# Minibinder mutations against a HalOD1 output domain-containing protein

The target was a HalOD1 output domain-containing protein from Halostella.

Target sequence: MGDSDIHRVGTASNDADEQPGTVPDQNDIVERTFEPGANPASEAVVYALSDAADTDPFDIDPLHESVDTDALDALIRRGERSTALSFVHADHYVSVSGAGRVVVAPEKTD

Starting minibinder sequence: SSKPKRKYKLRATVEAEDENGNIVSLPVPMEFIMEVEDDEEAKKLEEIFLRAVKPKAERELRKNGFKPKGVYHIIIEEIN

Predicted structure:
């Protein structure tokens, strides 16, 4: 792994109260909880996506197409409760935290 | 440790070659927030974050006609 350069862009950033151009419909946001020590974060994400898309979990596009799921699980298991990873999968924004919380919202690209 | 924890937002960019041979830097659509007491813990989480990012970022670049160069940059921003 000698091909990665780390560049630090040191800025203190507060308050992101700028809205995106379009706010997703609030009743389309899904929250689920899980126990990070007992269940993998990747499993909880799949179930949250299933709820948000109203789709059987087995019909959700494979999560590993958007994120390395072993690394995702390790980040959430190892990190503090305030730790969080956010990404896009299957036209949804996904956020999963070390506190055992998953939030899924539709991506606003229509 | 009883030191105050510091909170950071991490993003990544990846270098790729476009169809004209120009090197471009493209964002990876992934964001990691971590809260850490010391630099060693921060580095361990950064390494795992890069692992989460790398294989899928390269696949996505190839689908869009770019040639990945295997060079990633992490952008770190301290937050409240």
């Amino acid at each position: 792994m000698g091909d990665s350069d780390i560049h630090r862009v040191g800025t203190a950033s507060n308050d992101a109260d700028e809205q995106p151009g379009t706010v997703p419909d609030q009743n389309d946001i899904v929250e689920r909880t899980f126990e990070p020590g007992a269940n993998p974060a990747s499993e909880a994400v799949v179930y949250a996506l299933s709820d948000a898309a109203d789709t059987d979990p087995f019909d959700i596009d494979p999560l590993h197409e958007s994120v390395d799921t072993d690394a995702l699980d390790a980040l959430i298991r190892r990190g503090e409760r305030s730790t969080a990873l956010s990404f896009v999968h299957a036209d949804h924004y996904v956020s999963v935290s070390g506190a055992g919380r998953v939030v899924v919202a539709p991506e606003k690209t229509d | 440790s009883s030191k105050p924890k510091r909170k950071y937002k991490l993003r990544a960019t990846v270098e790729a070659e476009d169809e004209n041979g120009n090197i471009v830097s493209l964002p990876v659509p992934m964001e990691f927030i971590m809260e850490v007491e010391d630099d060693e813990e921060a580095k361990k989480l950064e390494e795992i974050f890069l692992r989460a990012v790398k294989p899928k970022a390269e696949r996505e670049l190839r689908k869009n006609g770019f040639k990945p160069k295997g060079v990633y940059h992490i952008i770190i921003e301290e937050i409240n």

All structures and binding effects described here were predicted by computation, and none was measured.

## Variant 1: Ile79 to Ala

Mutating the binder's Ile79 to Ala left predicted binding essentially unchanged. Neither side chain made a lasting target contact from this loop near the C-terminus, which probably explains the tolerance. The starting design remained the parent sequence, to be replaced only after a predicted gain.

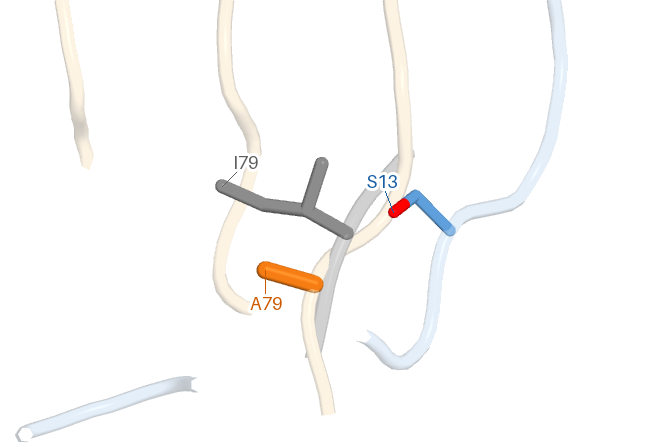
Ile79 to Ala is shown with target Ser13, with the old side chain in gray, the new one in orange and the target in blue. Throughout, dashed lines are the polar contacts of just the one model drawn; the text follows the consensus of the predictions, so the two can differ.

## Variant 2: Phe32 to Ile

Phe32 to Ile was predicted to weaken binding. From the binder's third strand, the phenylalanine had rested against target Leu75, Thr83, Ala84 and Leu85. Isoleucine kept all but Ala84, suggesting that a smaller, branched side chain covered this largely nonpolar patch less fully than the ring.

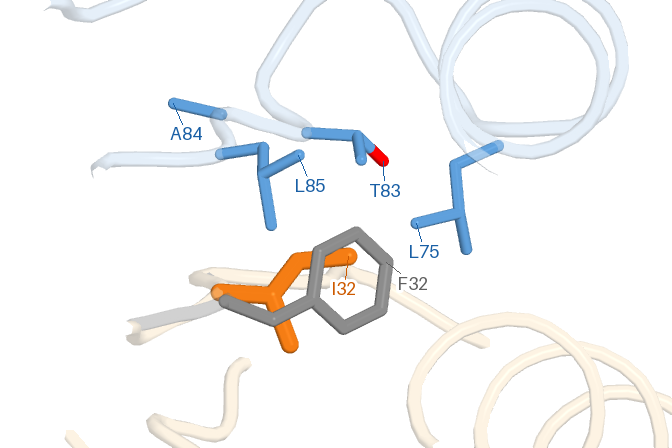
Phe32 to Ile is shown with target Leu75, Thr83, Ala84 and Leu85.

## Variant 3: Tyr72 to Trp

Changing Tyr72 to Trp, in the fourth strand, gave a predicted loss. Tyrosine had only grazed target Asp5 and Ile6, and tryptophan found no consistent partner. The binder shifted, and its Met30 lost contact with target Leu85, so the bulkier ring may have acted indirectly.

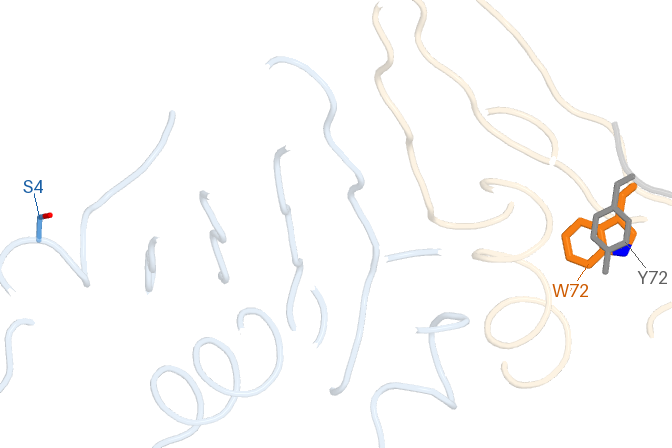
Tyr72 to Trp appears with target Ser4.

## Variant 4: Met34 to Asp

Predicted binding was about the same with Met34 to Asp. Both residues merely brushed target Thr83 from the third strand, so the new charge probably stayed outside the buried interface. Binder Lys44 stopped leaning on target Arg78, at no evident cost.

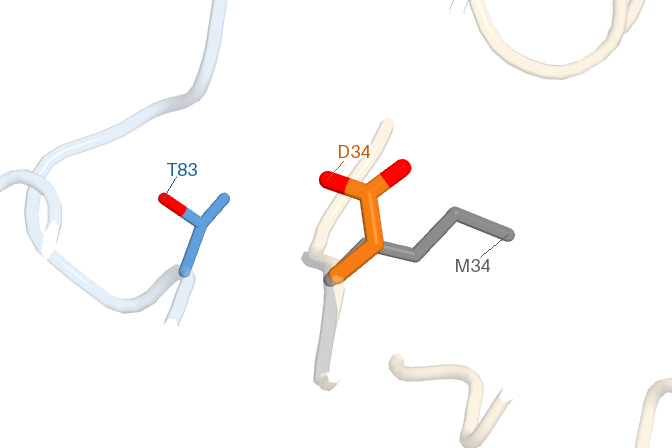
Met34 to Asp is drawn with target Thr83.

## Variant 5: Ala52 to Ile

Ala52 to Ile, in the binder's helix, was predicted to impair binding. A backbone hydrogen bond with target Asp68 gave way to contacts with target Val67, Ala71, Leu72, Leu75 and Leu85, and binder Lys56 gained a hydrogen bond to the backbone of target Val88. Although these nonpolar neighbors suited isoleucine chemically, its bulk may have kept the helix from approaching the target loop closely.

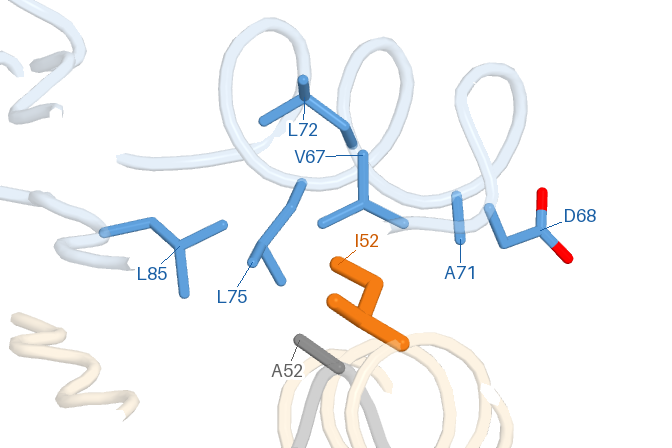
Ala52 to Ile is shown with target Val67, Asp68, Ala71, Leu72, Leu75 and Leu85.

## Variant 6: Leu45 to Lys

Leu45 to Lys made little difference to predicted binding. The leucine, on the helix, had lain against target Arg78, whereas lysine only skimmed target Leu75 and Gly79. Arg78 also lost its salt bridge with binder Glu41 and its contact with binder Lys44. Separating the like charges of Lys44 and Arg78 may have compensated, as may new contacts from binder Lys5 and Glu35 to target Glu80.

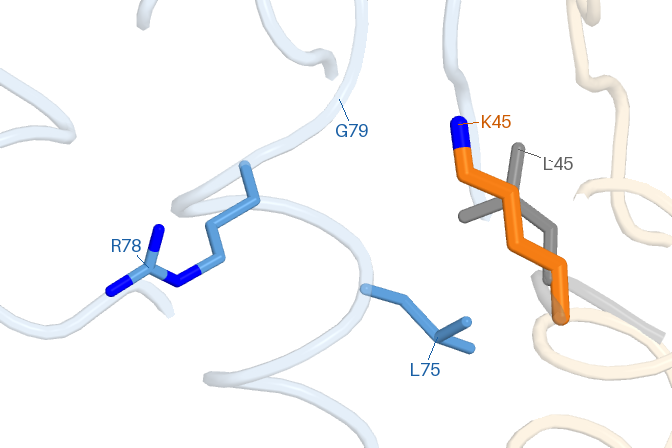
Leu45 to Lys appears with target Leu75, Arg78 and Gly79.

## Variant 7: Glu35 to Arg

Glu35 to Arg produced a predicted gain, and this variant became the parent sequence. The third-strand arginine still touched target Ser82 but lacked glutamate's hydrogen bond to it. Elsewhere, binder Lys56 gained a hydrogen bond to the backbone of target Val88. A positive charge might suit this acidic target, but arginine formed no salt bridge, and its own contacts did not explain the result.

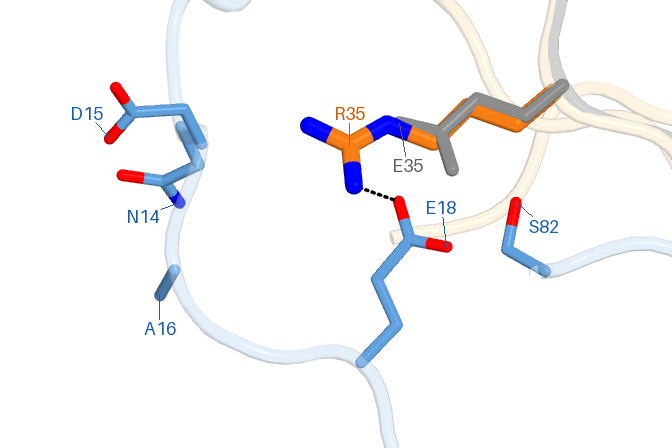
Glu35 to Arg is shown with target Asn14, Asp15, Ala16, Glu18 and Ser82, with the old binder overlaid on the new pose.

## Variant 8: Met30 to Ala

Predicted binding was reduced by Met30 to Ala. From the loop before the third strand, methionine had reached target Val67, Leu85 and Phe87, while alanine reached only Phe87. The binder moved, bringing its Ala52 against target Ala71, but its Arg35, Ile48 and Lys56 lost their respective contacts with target Ser82, Ala74 and Val88. The long nonpolar side chain seemed to serve as an anchor.

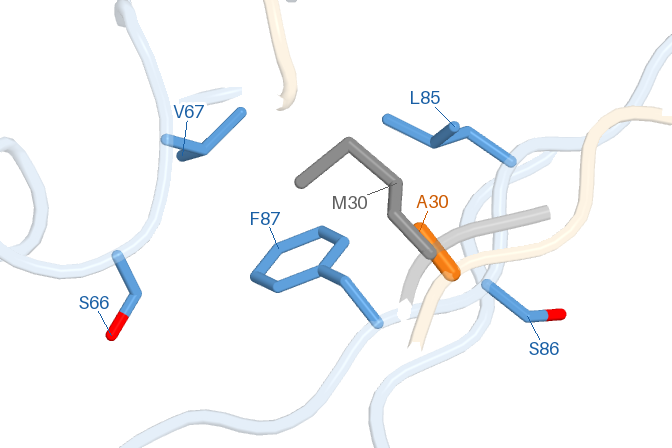
Met30 to Ala is drawn with target Ser66, Val67, Leu85, Ser86 and Phe87.

## Variant 9: Glu77 to Lys

Glu77 to Lys brought neither a predicted gain nor a loss. This fourth-strand position had no regular target partner with either charge. Binder Arg35 came away from target Ser82, hinting that this contact contributed little.

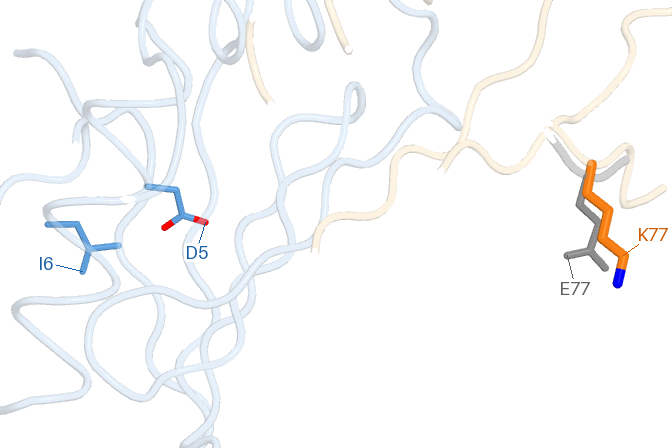
Glu77 to Lys appears with target Asp5 and Ile6.

## Variant 10: Glu31 to Leu

A predicted loss followed the mutation of Glu31 to Leu. The backbone hydrogen bond from this third-strand position to target Ser86 survived, so the local contacts offered no explanation. Binder Lys56 did lose its hydrogen bond to the backbone of target Val88, which may have contributed.

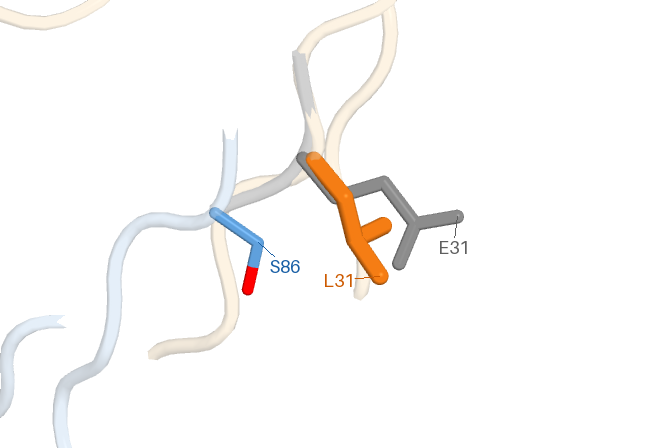
Glu31 to Leu is shown with target Ser86.

## Variant 11: Ile33 to Thr

With Ile33 to Thr, predicted binding held about level. The binder shifted, but this third-strand residue kept its backbone hydrogen bond with target Ala84. Threonine is beta-branched like isoleucine and favors strands, which plausibly preserved the pairing.

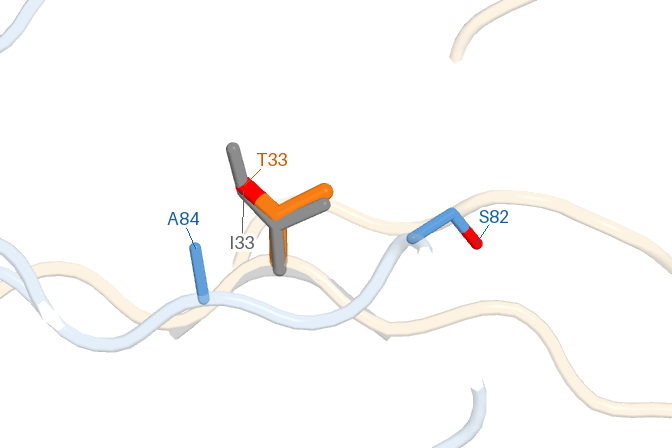
Ile33 to Thr is drawn with target Ser82 and Ala84, with the old binder superimposed on the new pose.

## Variant 12: Lys56 to Gln

Lys56 to Gln was predicted to strengthen binding, and it joined Arg35 in the parent sequence. Lysine had touched target Ser66 and hydrogen-bonded to the backbone of target Val88. Glutamine kept that bond, settled against Val88 and bonded to the Ser66 backbone through both its side chain and its main chain. Its shorter, neutral side chain, able to donate and accept hydrogen bonds, probably fitted better between the binder's helix and these backbone groups.

The binder also repositioned, so that its Pro29 met target Val88 and its Pro55 met target Ser66. It gave up the contacts of Arg35 with target Ser82 and Lys44 with target Arg78, along with a salt bridge from Arg59 to target Glu65.

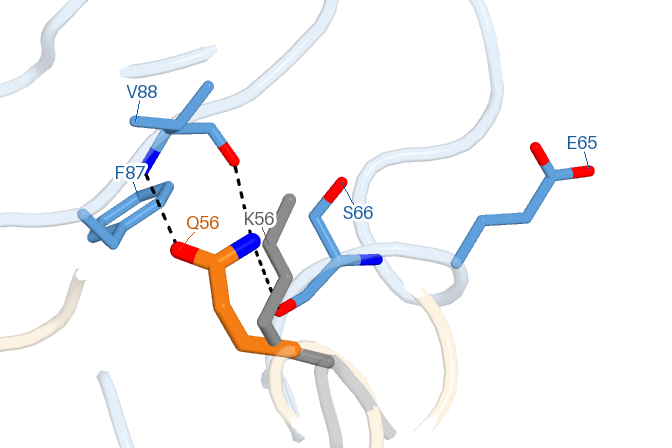
Lys56 to Gln is shown with target Glu65, Ser66, Phe87 and Val88.

## Variant 13: Phe49 to His

Phe49 to His reduced predicted binding. Phenylalanine had pressed against target Leu75 and Leu85 from the helix, but histidine scarcely reached them. Its smaller, more polar ring was likely a poorer match for the leucines.

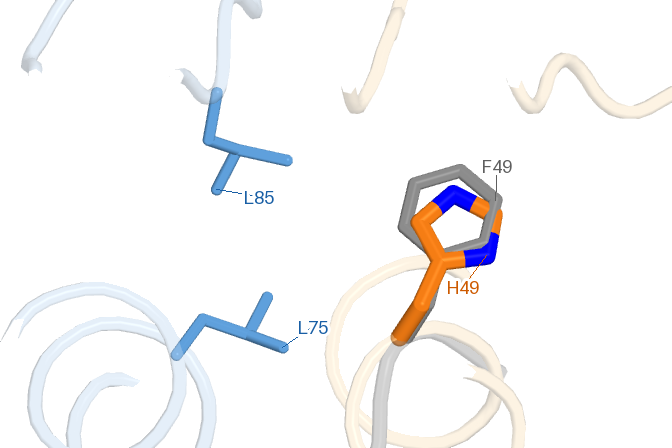
Phe49 to His appears with target Leu75 and Leu85, with the old binder overlaid on the new pose.

## Variant 14: Arg35 to Glu

Reverting Arg35 to Glu left predicted binding roughly unchanged, and the parent sequence kept arginine. Glutamate restored the hydrogen bond to target Ser82, which arginine by then only grazed. Arginine's earlier advantage thus seemed to depend on context, since it was not evident with Gln56 present.

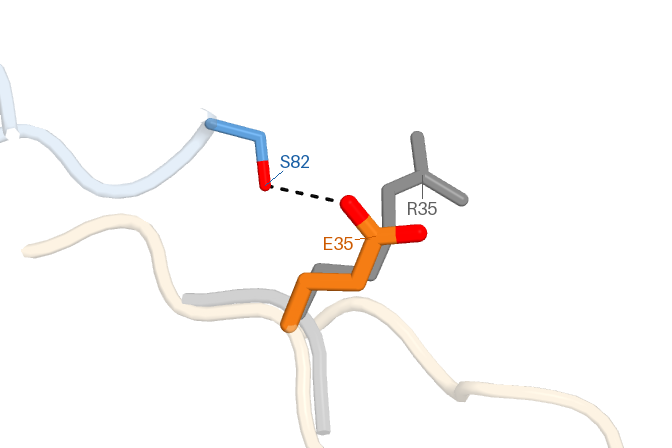
Arg35 to Glu is shown with target Ser82, with the old binder aligned to the new pose.

## Variant 15: Lys44 to Trp

Lys44 to Trp had no appreciable effect on predicted binding. On the helix, a positive charge near target Arg78 was replaced by a ring lying against it. The exchange looked chemically favorable, so its lack of effect suggested that this position carried little weight.

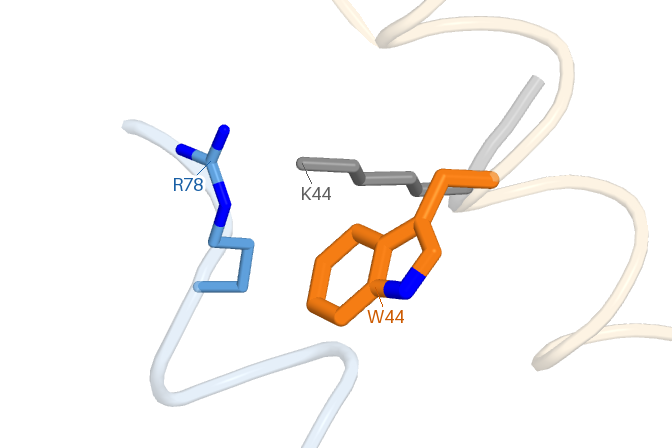
Lys44 to Trp is drawn with target Arg78.

## Variant 16: Gln56 to His

Gln56 to His caused a large predicted loss. Histidine kept the bonds to the target's Ser66 backbone, added another to that serine and touched target Phe87 and Val88, but lost the hydrogen bond to the Val88 backbone. Binder Arg35 gained a hydrogen bond to target Ser82, and binder Arg59 formed salt bridges with target Asp61 and Glu65. The rigid ring may have been unable to bridge the two backbone segments, although the contacts did not fully explain so large an effect.

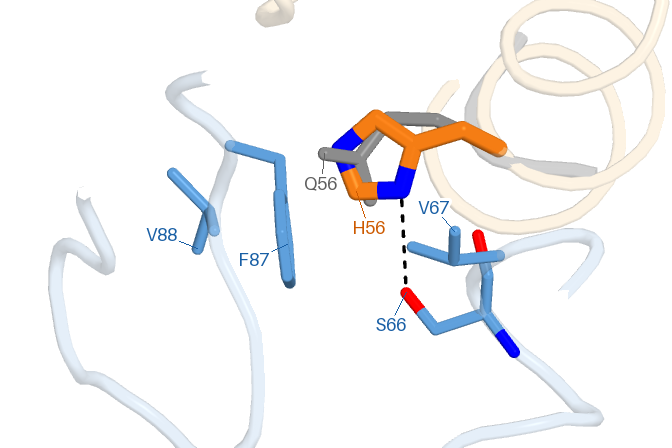
Gln56 to His appears with target Ser66, Val67, Phe87 and Val88, with the old binder overlaid on the new pose.

## Final design: Glu35 to Arg and Lys56 to Gln

Variant 12 was the best overall, with improved predicted binding over the start and a confidently modelled interface.

Final sequence: SSKPKRKYKLRATVEAEDENGNIVSLPVPMEFIMRVEDDEEAKKLEEIFLRAVKPQAERELRKNGFKPKGVYHIIIEEIN

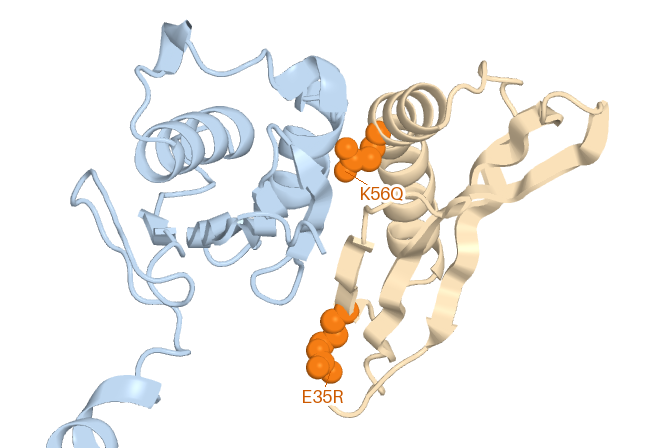
The final complex is shown with the target in pale blue, the binder in pale orange and the binder's changed side chains, Arg35 and Gln56, as orange spheres.

## What the predictions favored

The predictions favored large nonpolar side chains over the target's hydrophobic patch: binder Met30 against Val67, Leu85 and Phe87, and binder Phe32 and Phe49 against Leu75 and Leu85. Binder Ile48 also covered target Leu75 but was never varied. Alongside them, binder positions 31 and 33 paired through their backbones with target Ser86 and Ala84. Position 31 did better with glutamate than leucine, while position 33 accepted isoleucine or threonine. At binder position 56, glutamine, linking the backbones of target Ser66 and Val88, was preferred to lysine and strongly preferred to histidine.

Binder positions 34, 44, 45, 77 and 79 tolerated the mutations tried, and position 35 accepted either charge once Gln56 was present. The predictions argued against shrinking the nonpolar anchors or making them polar, and against bulkier residues such as isoleucine at binder position 52 or tryptophan at 72. Extra contacts were no reliable guide, since Ile52 and His56 each added some, lost a hydrogen bond to the target backbone and reduced predicted binding.